# Reshaping a nanobody against an RNase A-like domain

The surface covered by this nanobody lay on an RNase A-like domain-containing protein from Enterobacterales. It consisted of largely nonpolar strands bordered by polar and charged loops.

Target: MGQLKLLEHESIAGAKGGGHTIAKHVAKSSEELLERLARSPGLQSASTFTDLRTAEYAISRALRVNHSLIKHWAQQPASANVLELTYQAGKAVGFGYRQGGAIQLTSNSVRVVLLKKIYNGKPYYILTAYPIIR

Starting nanobody: QVQLQESGGGLVQAGGSLRLSCAASGSISGMLLLGWYRQAPGKQRELVAHSFEGAPPDYADSVKGRFTISRDNAKNTVYLQMNSLKPEDTAVYYCNAIRDLGGRPIYDYWGQGTQVTVSS

The predicted pose of the binder on its target:
């Protein structure tokens, strides 16, 4: 079965990329996540997939499980500009921290945010994805 | 909570230029996406431009080369410079911002729109 190539959804231009998944949510250290929270007091959590392979697996599963929802959303001209998806992976996909917290929290679930835009033959572009921290 | 307010619309002759502004009531730094959309009478709302922090902007084919999206994070303002305007560009133009706070639902903010009318 073909696997998601997350890099295809992110801009190659610039140091931080156009999509935010790899730049903010893949293979980040605890230190990087805590620094991100410190810089952004309004951010409620910061999280990372363990690595790119885990991210692509988890996101691919989220897209596959939500295929009918994505198709319906993409076909509706008046539907919202973005679609937020969740997926329960059944195993750890990453970890993160709450704003103001020092306890590392493991996450078994994924949020994927799609933008309604035709990209690489699909009716959507992956704007960001990350493990959910509750 | 972020409020978006567009300005700069108006009547202009074909070939002319306008600059739209979208003022945000809060910081636009770190927004997941900033964009401009438009809706002509009897048509569906369509993308005009997206601005990504740290990456090149994206444009609809119909405006590529004529329109430029930009931002001023210090002023919390997004701009759309529209050159070489055509009657087909007549529409209400809407500013859009997407915010992701990590542990909450994605916030999708829209302005009220500003009318652009391009006459022959």
């Amino acid at each position: 079965m073909g696997q998601l190539k997350l890099l295809e959804h992110e801009s190659i231009a610039g140091a931080k990329g156009g999509g935010h998944t790899i730049a903010k949510h893949v293979a980040k250290s605890s230190e990087e996540l805590l620094e991100r929270l410190a810089r952004s007091p309004g951010l409620q959590s910061a999280s990372t997939f363990t690595d790119l392979r885990t991210a692509e697996y988890a996101i691919s599963r989220a897209l596959r499980v939500n295929h009918s929802l994505i198709k319906h959303w993409a076909q509706q001209p008046a539907s919202a500009n973005v679609l937020e998806l969740t997926y329960q992976a059944g195993k750890a996909v990453g970890f993160g921290y709450r704003q103001g917290g020092a306890i590392q929290l493991t996450s078994n679930s994924v949020r994927v945010v799609l933008l309604k835009k035709i990209y690489n033959g699909k009716p959507y572009y992956i704007l960001t994805a990350y493990p959910i921290i509750r | 909570q972020v409020q978006l307010q567009e300005s700069g619309g108006g009547l202009v002759q074909a070939g002319g230029s306008l600059r739209l502004s979208c003022a945000a009531s809060g910081s636009i730094s770190g927004m997941l996406l900033l964009g401009w959309y438009r809706q002509a009478p009897g048509k569906q709302r369509e993308l005009v431009a997206h601005s990504f922090e740290g990456a090149p902007p994206d444009y609809a084919d119909s405006v590529k080369g004529r329109f430029t999206i930009s931002r001023d994070n210090a002023k919390n303002t997004v701009y759309l410079q529209m050159n070489s305007l055509k009657p087909e560009d007549t529409a209400v133009y809407y500013c859009n911002a997407i915010r992701d706070l990590g542990g909450r639902p994605i916030y999708d903010y829209w302005g009220q729109g500003t009318q652009v009318t391009v006459s022959s």

Residues are numbered sequentially along each chain, without an antibody numbering scheme. The target's strands presented Val82, Val113, Leu115, Leu127 and Tyr130, with Gln44, Asn81 and Lys117 in surrounding loops. All three of the binder's CDR loops and part of its framework met this surface.

All structures were predicted, and the effect of each replacement was inferred from computation rather than measured. Each step was made on, and compared with, the best design so far, called the incumbent.

## 1. D100V + L101Y + I106K

In the binder's CDR3, Asp100 hydrogen-bonded to target Tyr130, Leu101 paired its backbone with target Gln44, and Ile106 lay against target Glu84 and Val113. The variant ranked far worse and had no reliable docking position. A lost hydrogen bond or a charge on a nonpolar patch could have been responsible, but the replacements could not be separated.

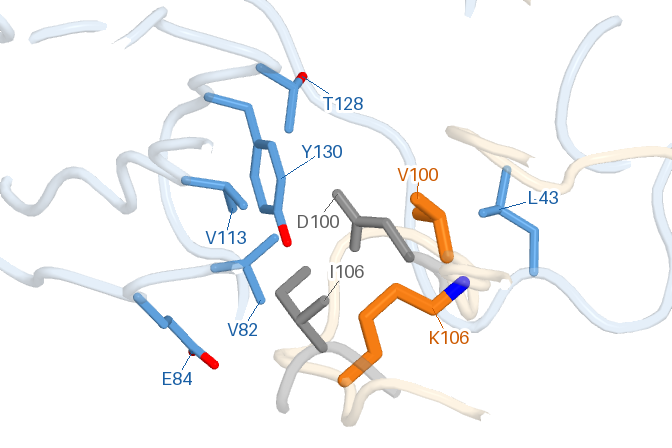
D100V and I106K are overlaid on the earlier pose near target Glu84, Val113 and Tyr130, with old side chains gray, new ones orange and target residues blue. The close-ups each come from a single predicted structure, whose polar contacts are dashed; only those that persist from model to model count as bonds in the text.

## 2. I98R + D100V + G103Y

Binder Ile98 rested on target Val82, Asp100 bonded to target Tyr130, and the Gly103 backbone bonded to target Ser45. Predicted binding was greatly reduced, and the complex became uncertain. Both this variant and the previous one removed Asp100, casting suspicion on that change without isolating it.

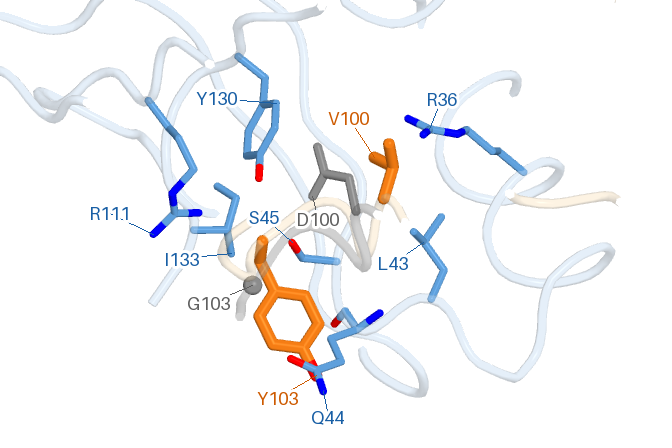
D100V and G103Y are overlaid on the earlier pose near target Ser45, Arg111 and Tyr130.

## 3. L101M

Binder Leu101 held target Gln44 through a backbone hydrogen bond. With methionine, predicted binding was essentially unchanged, and the incumbent stayed. Met101 kept that bond, added one to the backbone of target Ser45 and packed on target Gln44, while binder Glu53 formed a salt bridge with target Lys24. Backbone pairing can survive a side-chain swap, which probably explained the tolerance.

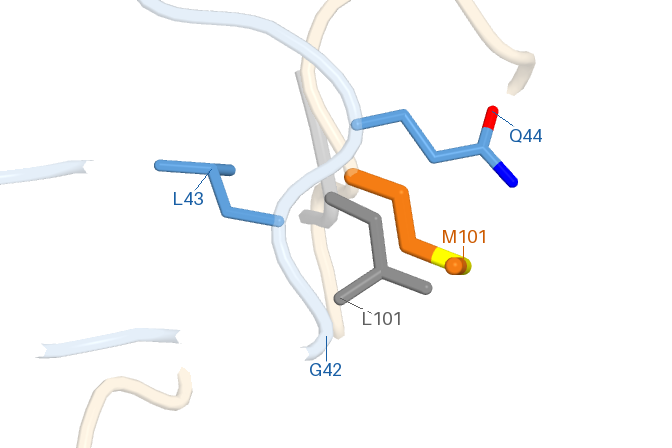
L101M is shown beside target Gly42, Leu43 and Gln44.

## 4. L32Q + L101N + I106S

Leu32 in the binder's CDR1 covered target Leu127 and Thr128, while Leu101 met target Gln44 and Ile106 met target Glu84 and Val113. The combination was computed to be highly unfavorable, with no dependable pose. Making all three side chains polar plausibly sacrificed too much nonpolar burial.

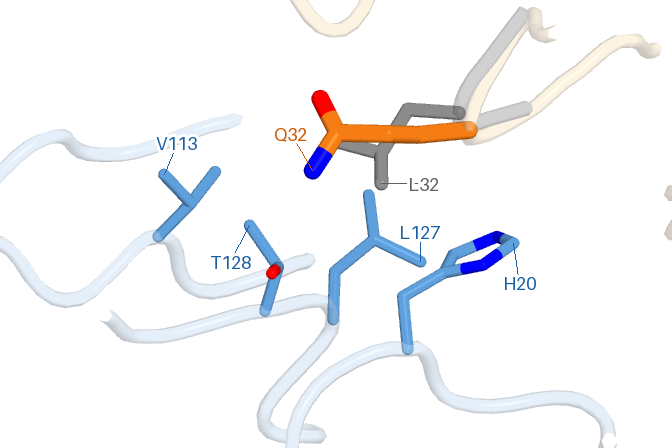
L32Q is overlaid on the earlier pose near target Val113, Leu127 and Thr128.

## 5. I98V

Binder Ile98 sat against target Val82. The valine variant ranked about level with the incumbent and was not adopted. Val98 still reached target Val82, suggesting that isoleucine's extra carbon contributed little.

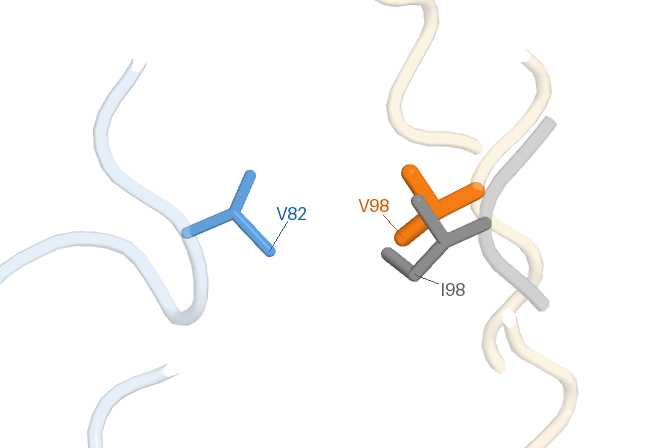
I98V is shown opposite target Val82.

## 6. I98F

The same binder isoleucine, facing target Val82, was exchanged for an aromatic residue. This replacement was expected to reduce affinity sharply, and the binder could not be placed with confidence. Since valine had been tolerated, the site probably suited a compact aliphatic group and lacked room for a ring.

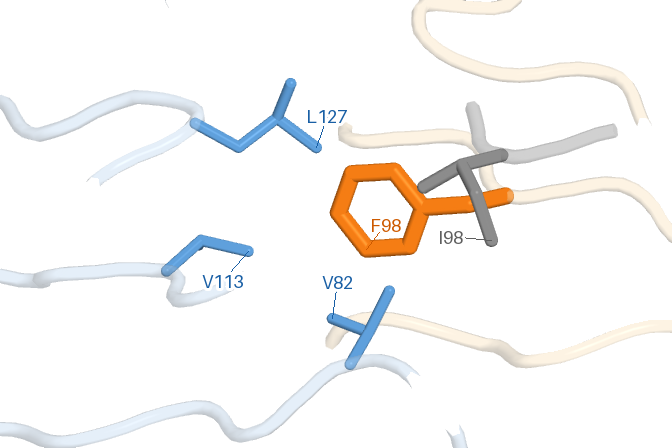
I98F is shown with target Val82, Val113 and Leu127.

## 7. P56Y

Pro56 in the binder's CDR2 touched target Ala13. Tyrosine was computed to be neutral, so proline remained. Tyr56 lay on target Gly14 instead, binder Phe52 reached target Gly17, and binder Leu101 paired with the backbone of target Ser45. This edge of the interface apparently had space for a ring but gained little from it.

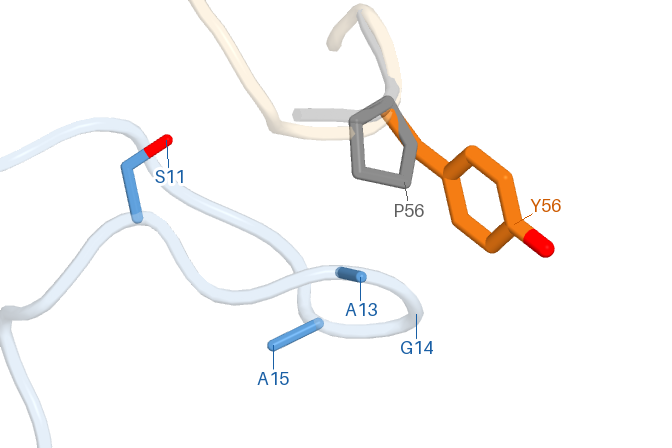
P56Y is shown beside target Ala13, Gly14 and Ala15.

## 8. F52Y + D58N + N96P

Binder Phe52 packed on target Gly18 and Leu127, Asp58 formed a salt bridge with target Lys117, and Asn96 hydrogen-bonded to target Asn81. The variant fell far below the incumbent in rank and gave no trustworthy complex. The added hydroxyl, the lost charge or a proline in the strand leading into CDR3 might each have contributed.

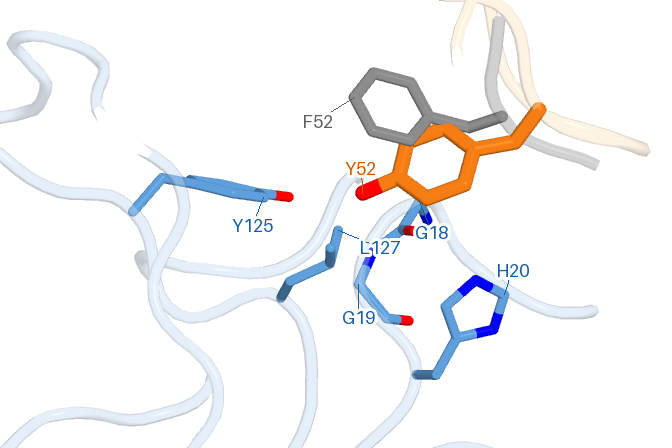
F52Y is overlaid on the earlier pose near target Gly18, His20 and Leu127.

## 9. H50V

His50 in the binder's CDR2 leaned on target Leu115. Predicted binding improved, and the variant became the incumbent.

Val50 itself made no persistent contact. Binder Leu47 and Asp58 now packed on target Lys117, although binder Gly102 lost its backbone bonds to target Arg111 and Tyr130. Removing a polar ring from beside a leucine may have let the neighboring residues settle more closely.

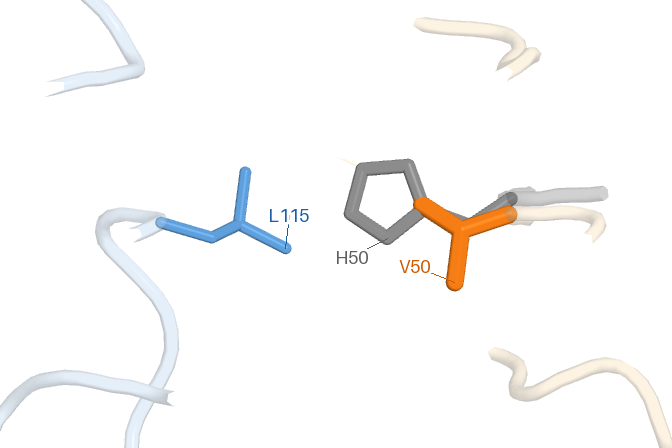
H50V is shown near target Leu115.

## 10. L101W

In the new incumbent, binder Leu101 packed on target Leu43 and Gln44 and bonded to the latter's backbone. Tryptophan ranked worse. The backbone bond survived, but the ring lay on target Gly42, and binder Leu33 lost contact with target Leu127. Unlike flexible methionine, the rigid indole may have nudged the binder away from the nonpolar strands.

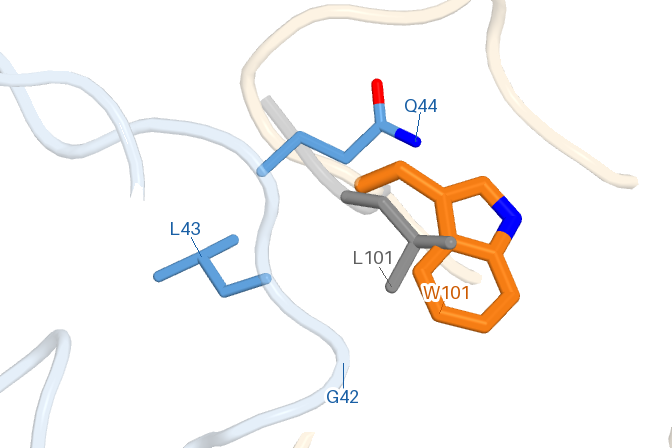
L101W is shown with target Gly42, Leu43 and Gln44.

## 11. L101R + G102S + G103H

At the tip of the binder's CDR3, Leu101 contacted target Leu43 and Gln44, the Gly102 backbone bonded to target Ser45, and Gly103 only grazed the surface. Together the replacements were expected to enhance affinity, and all three were carried forward.

The pose shifted, leaving Arg101 just brushing target Gln44. Ser102 bonded through its backbone to target Arg111 and through its side chain to the backbone of target Ile133. His103 also paired with that backbone and packed on target Arg134. Elsewhere, binder Ser29 gained target Ser40 and Gly42, binder Gln44 reached target Ala78, and binder Leu32 lost its packing on target Leu127. Engaging the target's C-terminal residues probably helped, though no single replacement could be credited.

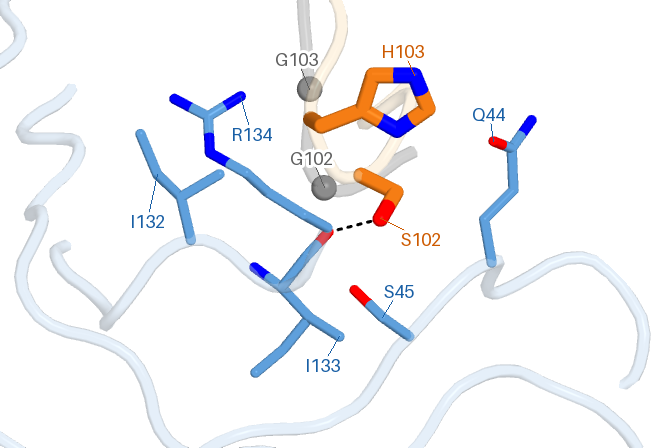
G102S and G103H are shown near target Ile132, Ile133 and Arg134, with the old binder overlaid on the new pose.

## 12. P56R

Binder Pro56 by now had no lasting contact with the target. Arginine was computed to be strongly unfavorable. It only skimmed target Gly14 and Ala15, while binder Ser29, Leu47 and Asn96 lost contacts with target Ser40, Leu115 and Asn81, respectively. The local contacts did not explain so large an effect, though the earlier tolerance of tyrosine hinted at charge rather than bulk.

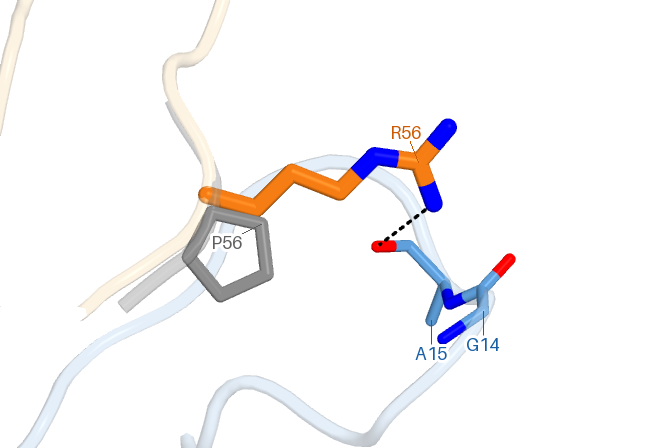
P56R is shown beside target Gly14 and Ala15.

## 13. I106V

Binder Ile106 packed on target Glu84, Arg111 and Val113, and its backbone bonded to that glutamate. Valine ranked far worse, leaving no convincing pose. Isoleucine's full length seemed to matter here, although the same shortening had been tolerated at binder position 98.

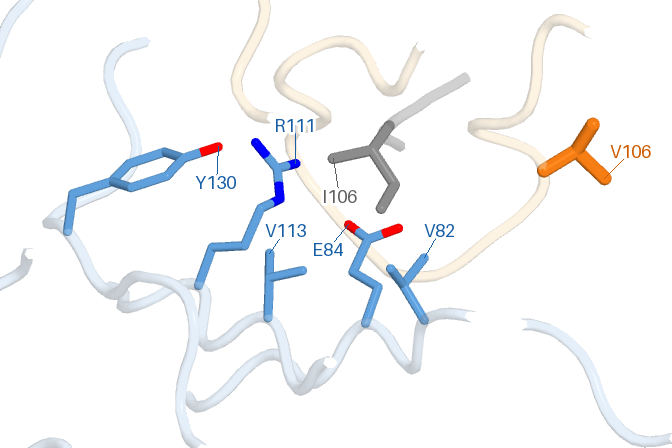
I106V is overlaid on the earlier pose near target Glu84, Arg111 and Val113.

## 14. D58N + I98T + D108N

Binder Asp58 touched target Gly17, formed a salt bridge with target Lys117 and hydrogen-bonded to target Tyr125. Ile98 covered target Val82, and Asp108 was in marginal contact with target Asn81. Predicted binding dropped steeply, and the docking became unreliable. Losing the salt bridge or putting a hydroxyl against valine were plausible causes, neither tested alone.

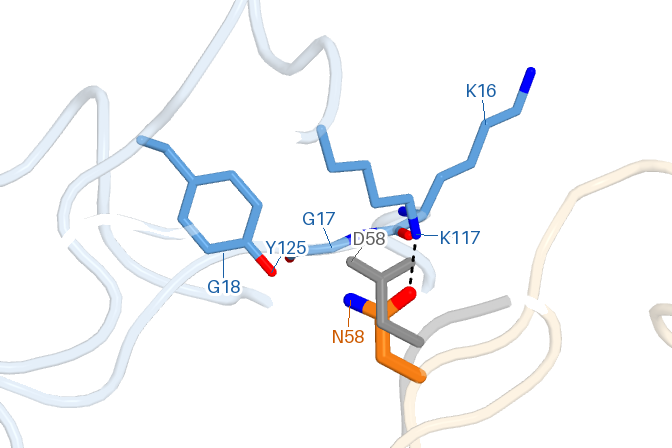
D58N is shown with target Gly17, Lys117 and Tyr125.

## 15. R99T

Arg99 in the binder's CDR3 donated a hydrogen bond to the backbone of target Gly42. Threonine was expected to reduce affinity greatly, and no firm pose emerged. It was probably too short to make that bond, and may also have supported the loop's shape less well.

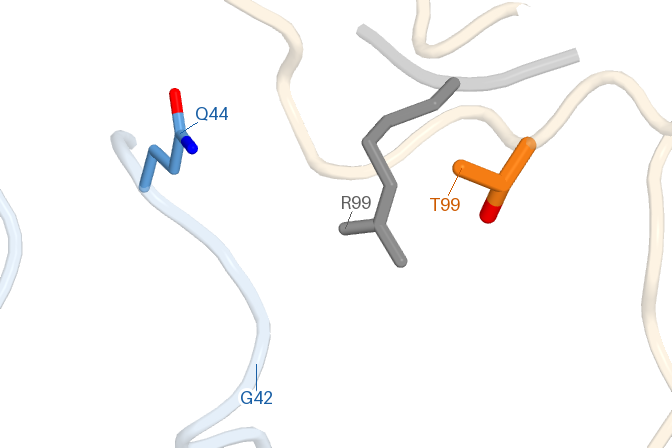
R99T is shown near target Gly42 and Gln44.

## 16. D108N

Binder Asp108, near the end of CDR3, hardly touched target Asn81. On its own, this replacement was computed to be favorable, and it entered the incumbent.

Asn108 hydrogen-bonded to target Asn81 and binder Trp110 packed on the same residue, while binder Gln44 lost target Ala78. An amide can both donate and accept hydrogen bonds and is easier to bury than a carboxylate, which probably suited this neutral partner. The loss in step 14 therefore likely came from the accompanying replacements.

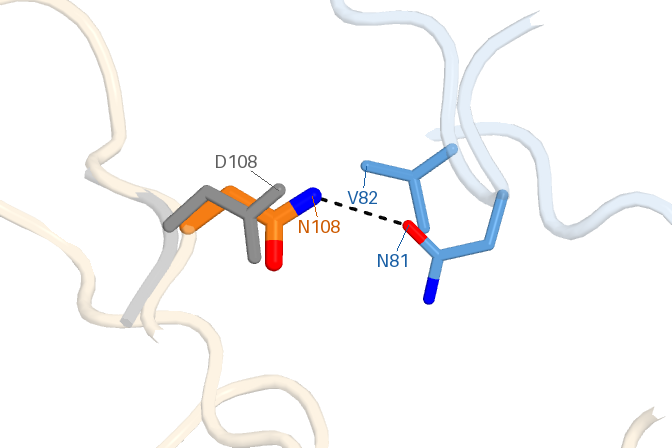
D108N is shown beside target Asn81 and Val82.

## 17. S29M + L32Y + Y59F

Binder Ser29 touched target Ser40 and bonded to the backbone of target Gly42. Leu32 lay loosely over the strands around target Leu127, and Tyr59 grazed target Lys117. The variant ranked far worse, with its placement uncertain. Methionine could not supply serine's hydrogen bond, and Tyr32 may have crowded the strands, but the individual effects remained unknown.

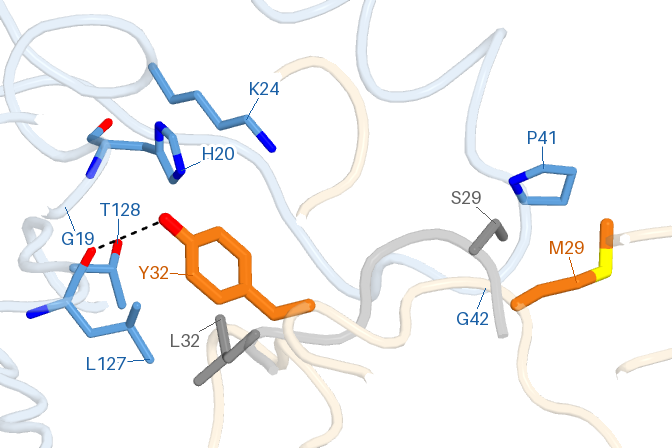
L32Y and S29M are shown near target His20, Gly42 and Leu127.

## 18. I106V

This replacement was repeated with Asn108 present, where binder Ile106 still contacted target Glu84, Arg111 and Val113. Predicted binding was again much reduced.

Val106 kept its contacts with target Glu84 but no longer packed on target Arg111 or Val113. Binder Leu32, Ser102 and His103 gained contacts, whereas binder Ser29 lost target Ser40 and Gly42, and binder Leu47 lost target Leu115. The missing carbon apparently helped seat the whole interface.

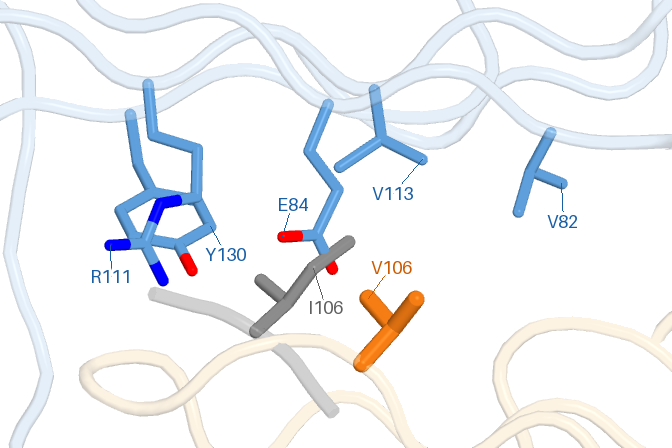
I106V is shown with target Glu84, Arg111 and Val113.

## The resulting design

The best design was the incumbent from step 16, carrying H50V + L101R + G102S + G103H + D108N. It ranked far better than the starting nanobody, and its interface was predicted with confidence.

Final nanobody: QVQLQESGGGLVQAGGSLRLSCAASGSISGMLLLGWYRQAPGKQRELVAVSFEGAPPDYADSVKGRFTISRDNAKNTVYLQMNSLKPEDTAVYYCNAIRDRSHRPIYNYWGQGTQVTVSS

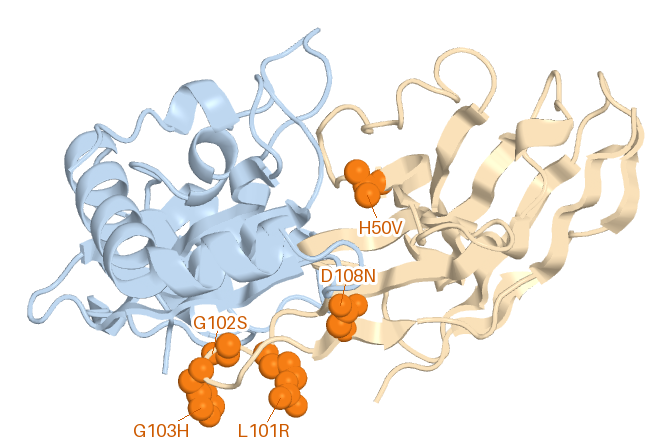
The final complex shows the target in pale blue and the binder in pale orange, with side chains that differ from the start as orange spheres.

## What the target wanted from a binder

The predictions favored closely fitted nonpolar side chains over the target's strands. Binder position 106 needed isoleucine's reach to target Arg111 and Val113, while position 98 accepted isoleucine or valine against target Val82. Binder Leu33, Leu47 and Phe52 covered target Leu115 and Leu127, and valine was preferred to histidine at binder position 50.

Around this core, the predictions favored matched polar groups: asparagine at binder position 108 for target Asn81, arginine at 99, and the Arg101, Ser102 and His103 combination, which brought CDR3 to the target's C-terminus. Binder Asp58 paired with target Lys117, and binder Asp100 with target Arg111 and Tyr130. Both seemed worth keeping, although neither was replaced alone.

The predictions argued against shortening binder residues 99 or 106, and against phenylalanine at 98, tryptophan at 101 or arginine at 56.